Binder design review: a minibinder against a bacterial DUF1963 protein

Target, a bacterial DUF1963 domain-containing protein: MVTLLLHAPAPDEHAAQTRFGGLPLVPADAPFTWPCCATCEQPMQFQGQIGVEATADRPAGLLLVFMCQNDPGCCDEWDANEGGNFALFVPAGPLTLAEPPATGLTLRETTNGARTQEQDAEDYETARRQWCEHTGQPGRQVLGQLHGAPSWLQADETPACPACGAPMHLAAQLEEGPDAHTAMNFGGGCAYLFQCAHHAGQVKFLWQC

Starting minibinder, 73 residues: REEIVERVVQILLRQFRKYDLDEDDLDLFDNFDIHVEVTDDNIKIEVKLPDFTYRVNVDLKKDRKFRMRRVNR

A model of the two together, with the target as the first chain:
Amino acid sequence: MVTLLLHAPAPDEHAAQTRFGGLPLVPADAPFTWPCCATCEQPMQFQGQIGVEATADRPAGLLLVFMCQNDPGCCDEWDANEGGNFALFVPAGPLTLAEPPATGLTLRETTNGARTQEQDAEDYETARRQWCEHTGQPGRQVLGQLHGAPSWLQADETPACPACGAPMHLAAQLEEGPDAHTAMNFGGGCAYLFQCAHHAGQVKFLWQC
Amino acid sequence: REEIVERVVQILLRQFRKYDLDEDDLDLFDNFDIHVEVTDDNIKIEVKLPDFTYRVNVDLKKDRKFRMRRVNR
């Protein structure tokens, strides 16, 4: 069983739902510092927020993803550990839209939402192909998958949790997006968002192509 | 070197299929420029398309994984 992410119109900007582009939703009751790239020291671009349901060990919330786009290819922005991207967990609660700093390439040009659909398939690639064949919809409408097993384009790069050393769990695998001109920049490949099963605040992001 | 070019071609073909580009759309790419620079330390490839550019840099002194990325321009 694969949970597909499928293109949908953007939700209301204040809705705590999956959304690519727009302004990030952050906790209203705490200061938020917009993340900066460890290499170039400029603010990173907000890619999107992924809605996650509560589990026995973690409340529902949003996983936010930032990735440096100030000088593509020069800041190791694909790497889970080099500081060219930043992912964080925002638990359910009072939220507000964060304004970007005045510098850096901080926002995407377009905004869209996503909806989910369960697909009876053994893996993501099969699920994506089946969905496109059954619906007649183009591949660009599939935005990725939630949870499950990563479909790696290169080697298995599952990160270890910095707090406990355990292998982290896939929260989402992401395609670049529905429009080639405004898509996220994963080099024509996929991104992978991981969260620790035991430490909800430990979130990692990487991409392969 | 040959593996890197082949990988770039496969990524481009995957992009074309993803965005539903067909054989007629290839005429829009007839004028794309490919620039390759090879030094002792690096292989750099730049594929310029009408709307955007892909860049590849492989550091031959480091065992770095292949990464292509889209750039503005």

The site consisted mostly of target loops. The binder's first helix lay against R140, G188 and the acidic stretch from E175 to A180 on the target. Its fourth strand ran past target P72, G73 and N185 and the aromatic pair W78 and W207. Structures and changes in binding both came from a model that evaluated predicted interfaces, and nothing was measured. All edits were to the binder.

1. The first round tried D51N/K65Q/R67Q/R70K. Binder D51 had hydrogen-bonded to target H181, K65 and R67 had paired with target E157, R67 had also rested on the tryptophans, and R70 had bonded to target A183 and N185. The predicted effect was neutral, and the starting design stayed. The H181 bond and the salt bridges disappeared, while Q67 kept the tryptophan contacts and K70 bonded to target A180 and N185. Pairing with E157 therefore seemed dispensable.

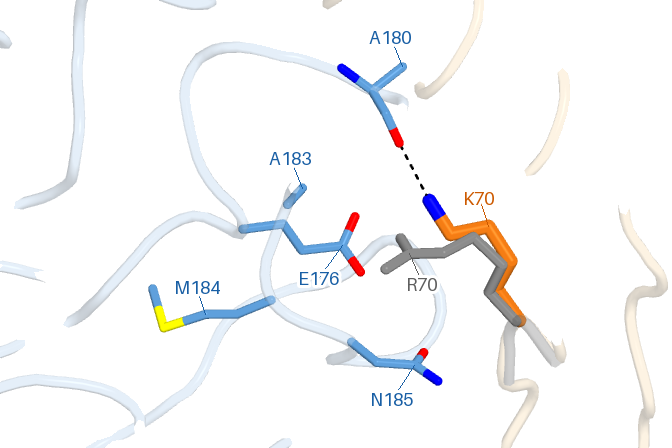
R70K near target E176, A180, A183 and N185, with the old side chain gray, the new one orange and target residues blue. These views use one predicted model apiece and draw its polar contacts as dashes; the description keeps to bonds found in a majority of the models.

2. R67W/M68R changed neighbors in strand 4, where R67 had met target W78, W207 and E157, and M68 had grazed target G187, W207 and C209. The pair had a negative predicted effect and was dropped. The binder could not be placed reliably, so no contacts explained the result. A bulky ring at 67 or a new charge at 68 may have fitted poorly beside the tryptophans.

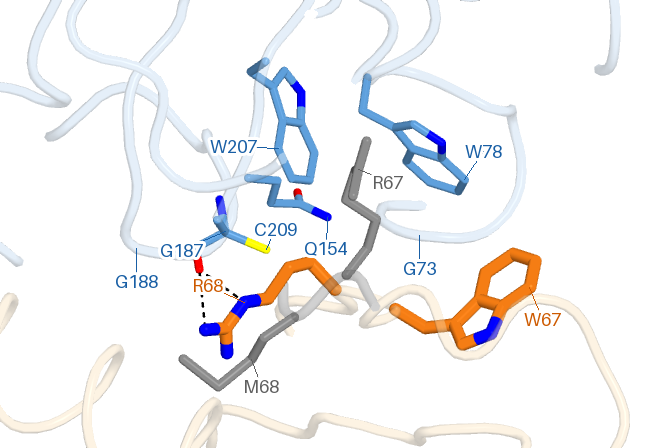
R67W/M68R with target W78, G187, W207 and C209.

3. Next came K18N/D51S/F52Y/R69G. In helix 1, K18 had touched target R140 and formed salt bridges with target E175 and E176. Binder D51 and F52 had met target H181, and R69 had lain against target P72 and G73. The predicted effect was negative, and the edits were discarded. No dependable pose emerged. Removing the charge facing the glutamates was one plausible cause, and loosening strand 4 with glycine was another.

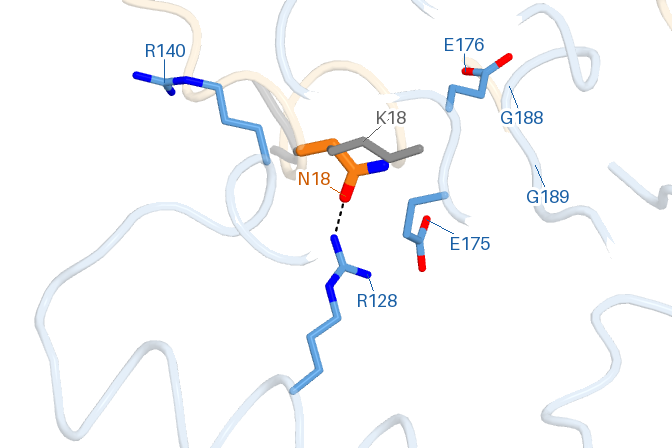
K18N with target R140, E175, E176 and G188.

4. R69Q/R73L replaced the arginine lying on target P72 and G73 and the binder's last residue, which had no lasting contact. The prediction was essentially unchanged, so the starting design remained. Binder Q69 kept the arginine's contacts and also reached target W207, while L73 stayed free. Neither position appeared to need a positive charge.

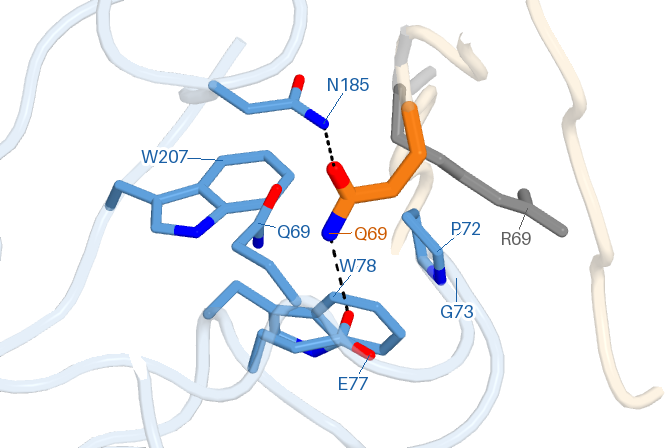
R69Q with target P72, G73, W78 and W207.

5. K18R/F52Y altered the lysine beside target R140, E175 and E176 and the strand 3 ring resting on target H181. The effect was negative in the prediction, and neither edit was kept. The binding pose was uncertain. Since the charge survived, arginine's larger head group or tyrosine's added hydroxyl may have been the problem. F52Y had also been present in round 3, so position 18 could not be blamed alone.

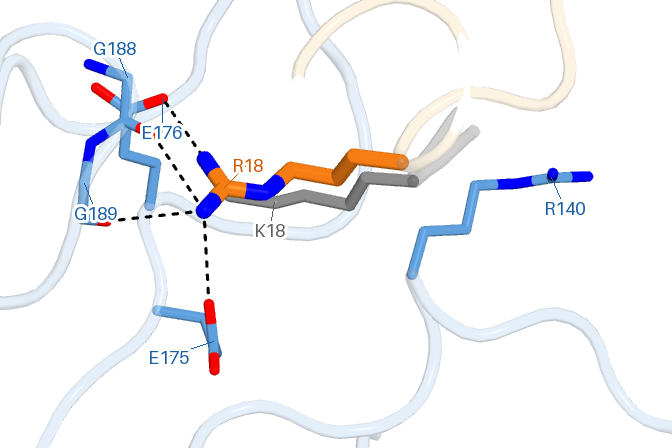
K18R with target R140, E175 and E176.

6. This round combined L49G/R67H/R69Q/R73L. Loop residues L49 and R73 had made no stable target contact, R67 had met target W78, W207 and E157, and R69 had touched target P72 and G73. The predicted effect was positive, making this the best design so far. H67 lay on both tryptophans and hydrogen-bonded to W78, while binder Q69 bonded to the target G73 backbone and touched target P72, W78, N185 and W207. Binder R55 and N57 engaged the target's D71 to G73 loop, although K18 lost target E175. As R69Q/R73L had been neutral, the gain apparently required R67H, L49G or both. Histidine offered the more direct explanation, since its compact ring can both pack and hydrogen-bond.

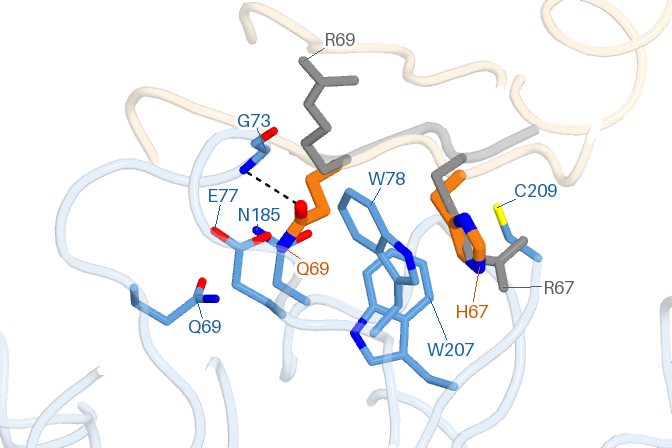
R67H/R69Q with target G73, W78, N185 and W207.

7. K18Q/Y19K/Q69E/R70T was made on that new design. K18 had paired with target E176, and Y19 had covered target R140 and P178 to A180. Binder Q69 had sat between target P72 and the tryptophans, and R70 had bonded to target A180 and A183 to N185. A negative predicted effect ruled the set out. With no trustworthy pose, the cause stayed open, though losing the tyrosine ring or bringing glutamate near target E77 could have contributed.

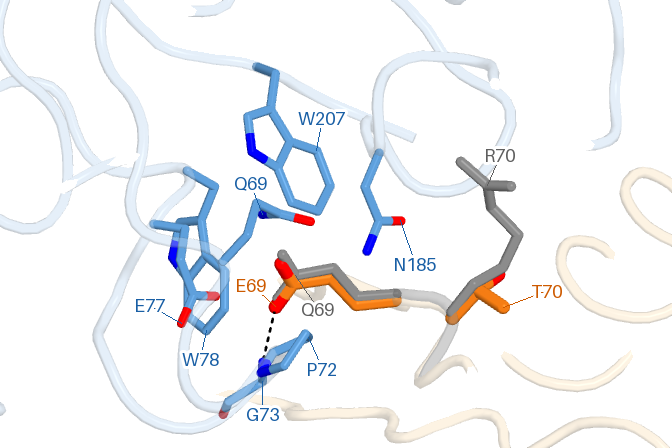
Q69E/R70T with target P72, E77, W78, N185 and W207.

8. F66L/H67L exchanged two strand 4 rings for leucine. F66 had touched target C209, and H67 had contacted target W78 and W207. The predicted effect came out negative, so both rings stayed. L66 kept a backbone bond to target Q154 but lost C209, and L67 touched the tryptophans without hydrogen-bonding. Binder R55 and N57 also lost their bonds to the target's D71 to G73 loop. Hydrophobic contact alone may have been insufficient at 67, although F66L could also have been responsible.

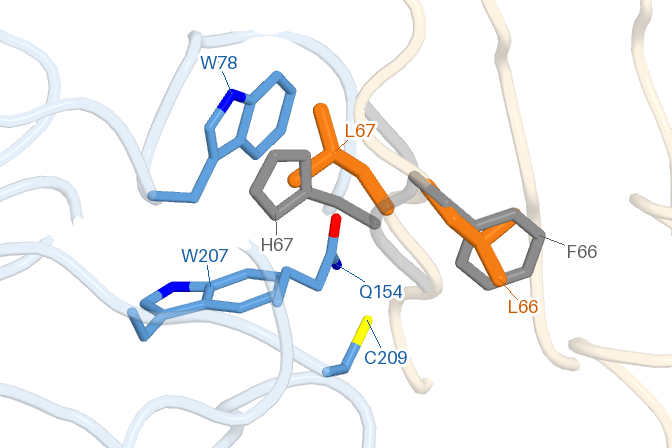
F66L/H67L with target W78, Q154, W207 and C209.

9. In Y19H/V71F, the original tyrosine had lain across target R140 and P178 to A180 and bonded to the target G177 backbone, whereas V71 had only brushed target P72. The predicted effect was strongly negative, and the pair was rejected. The model found no convincing placement. Histidine may have been too short to replace tyrosine, or phenylalanine may have crowded the P72 loop.

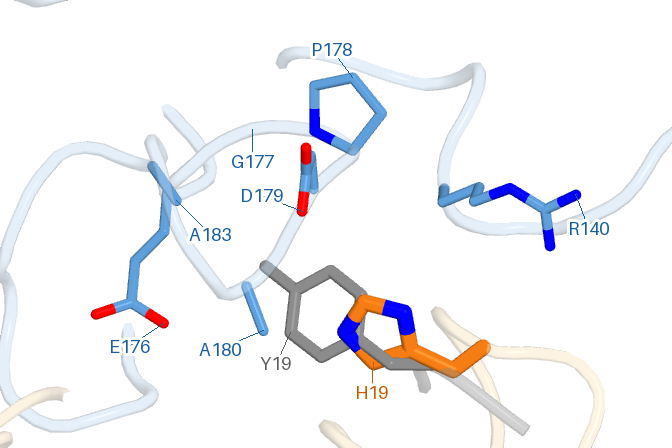
Y19H with target R140, G177, P178, D179 and A180.

10. I11L/R70H changed a helix 1 residue touching target C209 and the arginine bonded to target A180 and A183 to N185. Here the predicted effect was strongly positive, and this became the best design so far. L11 still touched C209, while H70 kept the backbone bond to N185 and rested against that residue. Binder Y19 gained a bond to target E176, M68 met target G187, and binder Q69 bonded to the target N185 backbone. Strand 4 seemed to settle more closely along the target loop, but neither edit was tested alone.

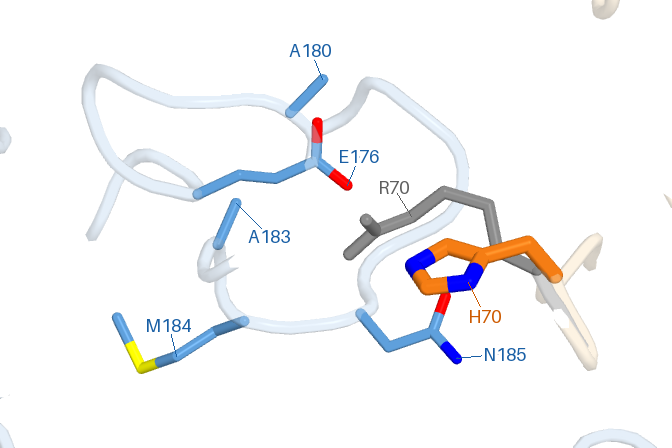
R70H with target A180, A183, M184 and N185.

11. K44H/R55Y involved strands 2 and 3. K44 had skimmed target G73, while R55 had formed a salt bridge with target D71, bonded to the target P72 backbone and touched target C74. The model predicted a large negative effect, and the edits were left behind. No reliable complex was available to inspect. Tyrosine's inability to replace the salt bridge was a reasonable suspect.

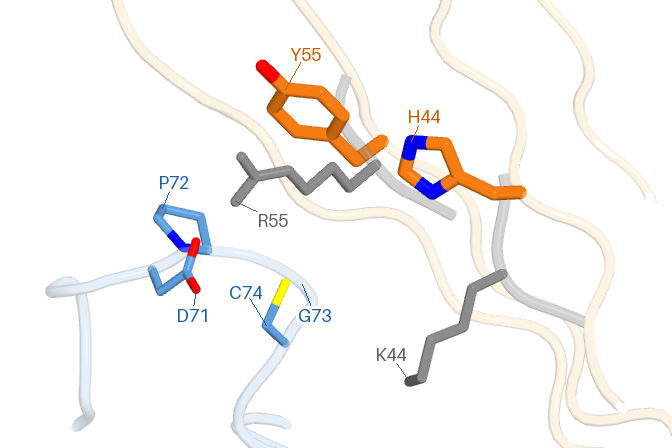
K44H/R55Y with target D71, P72, G73 and C74.

12. D41N/P50K changed two loop residues with no persistent target contact. The predicted effect was negligible, and the round 10 design stood. Neither replacement engaged the target, which probably explained why the changes in charge mattered so little.

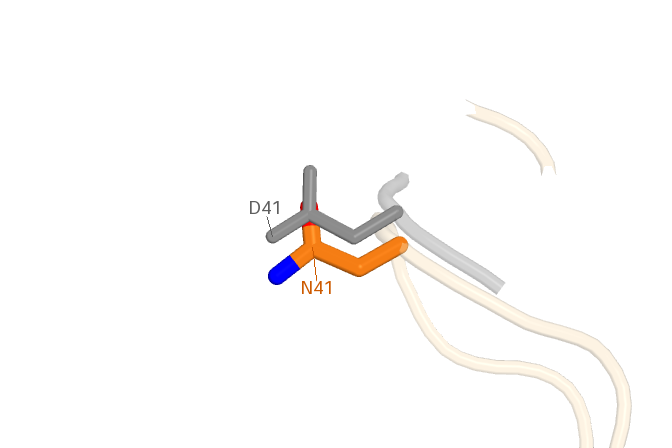
D41N, with no target residue near enough to draw.

13. Before R7H/K62R, R7 in helix 1 had hydrogen-bonded to the target C209 backbone, and loop residue K62 had paired with target D79. Together the edits had a negative predicted effect and were not adopted. H7 lost touch with the target, while R62 paired with both target D79 and E82. The shorter reach at position 7 may have cost more than the added salt bridge returned.

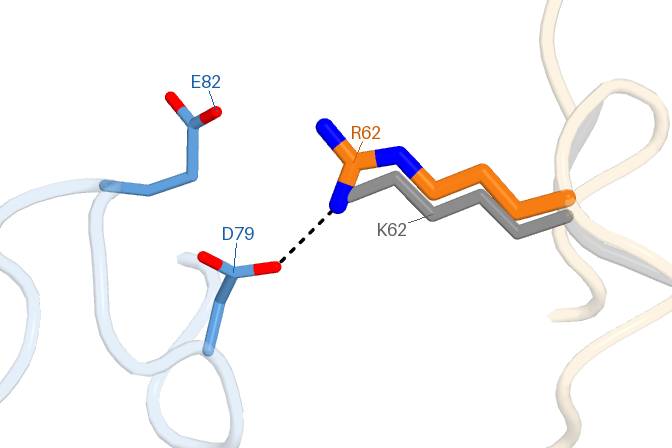
K62R with target D79 and E82.

14. D20M/R55N replaced the loop aspartate paired with target R140 and the arginine contacting target D71, P72 and C74. The predicted effect was sharply negative, leaving the best design so far unchanged. The pose could not be resolved. Both edits removed a charge complementary to the target, and the result agreed with round 11 in suggesting a role for R55, without isolating it.

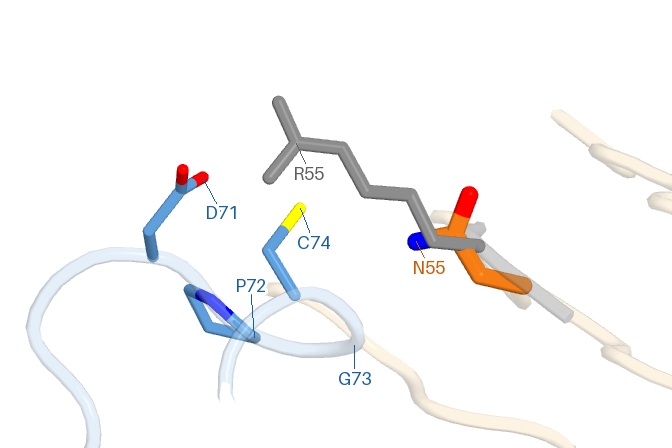
R55N with target D71, P72, G73 and C74.

15. L11Q/K18I/Y19S/D20L covered helix 1 and the following loop. L11 had touched target C209, K18 and D20 had paired with target E176 and R140 respectively, and Y19 had contacted target R140 and E176 to A180. A strongly negative predicted effect followed, and the set was discarded. Q11 only grazed target G187 and C209, and positions 18 to 20 no longer held the target. Removing the ring and its flanking charges probably released this end of the helix, which new contacts from binder K62, F66 and H70 did not offset.

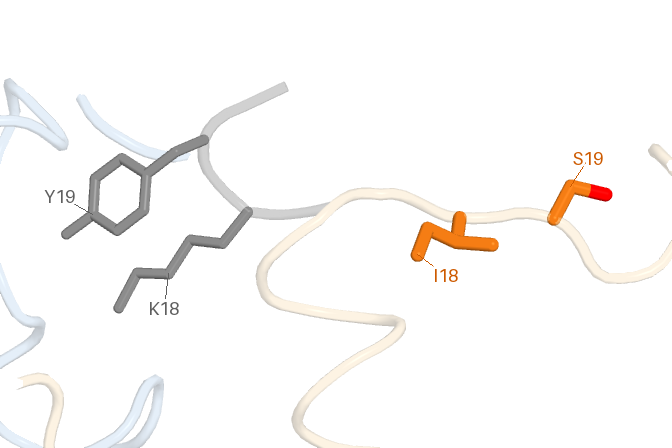
K18I/Y19S, with the old binder laid onto the new pose and no target residue near enough to draw.

16. Q15F/L28A changed a helix 1 glutamine bonded to the target G188 backbone and a helix 2 leucine with no regular target contact. The predicted effect was positive, and both edits were carried forward. F15 rested on target A180, binder F52 gained contact with target A180 and H181, and K18 met target G188. Some contacts of binder R55, H67 and H70 were lost. Better nonpolar packing around A180 was the likely benefit, although an indirect contribution from L28A remained possible.

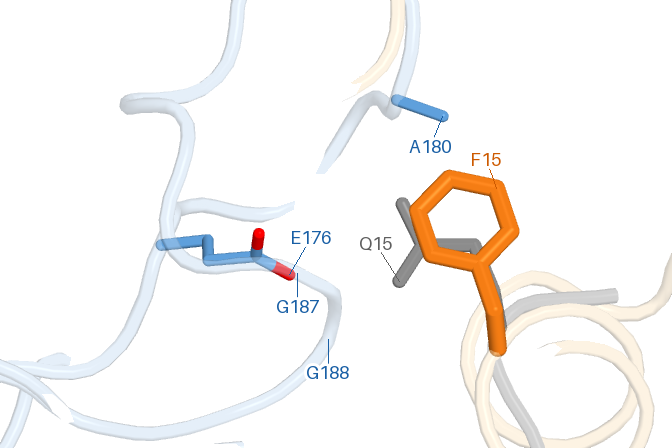
Q15F with target E176, A180, G187 and G188.

The round 16 design was the best overall, carrying I11L/Q15F/L28A/L49G/R67H/R69Q/R70H/R73L. Relative to the start, the predicted effect was strongly positive, and the interface was modelled with confidence.

Final sequence: REEIVERVVQLLLRFFRKYDLDEDDLDAFDNFDIHVEVTDDNIKIEVKGPDFTYRVNVDLKKDRKFHMQHVNL

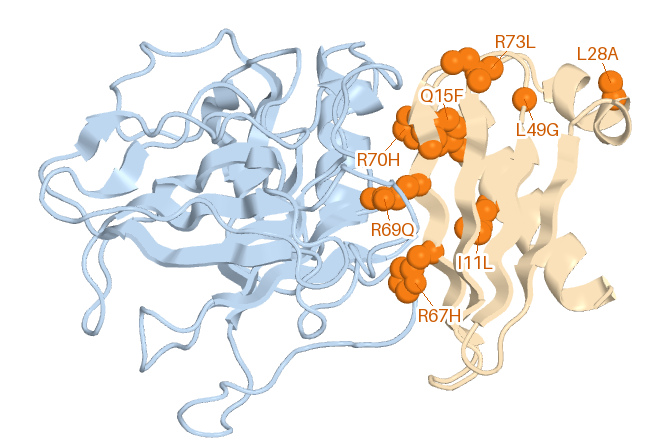
The whole final complex, with the target pale blue, the binder pale orange and side chains that differ from the start as orange spheres.

The predictions favored a binder that held the target's loops with both its helix and its sheet. On the helix side, that meant tyrosine at 19 across target R140 and P178 to A180, lysine at 18 facing target E175 and E176, and an acid at 20 facing R140. Nonpolar L11 and F15 covered target C209 and A180, with binder F52 alongside at target H181.

On the sheet, the predictions favored moderately sized side chains able to both pack and hydrogen-bond: histidine at 67 on target W78 and W207, glutamine at 69 between target P72 and N185, and histidine at 70 beside N185. Binder M68 lay against target G187, while basic R55 and K62 complemented target D71 and the D79 and E82 pair, respectively. Salt bridges to target E157 appeared optional, and binder positions 41 and 50 tolerated the edits tried.

The predictions disfavored sets that replaced binder K18, Y19, D20 or R55, put tryptophan or leucine at 67, or put glycine or glutamate at 69. Every round combined edits, so these preferences remained inferences about individual positions.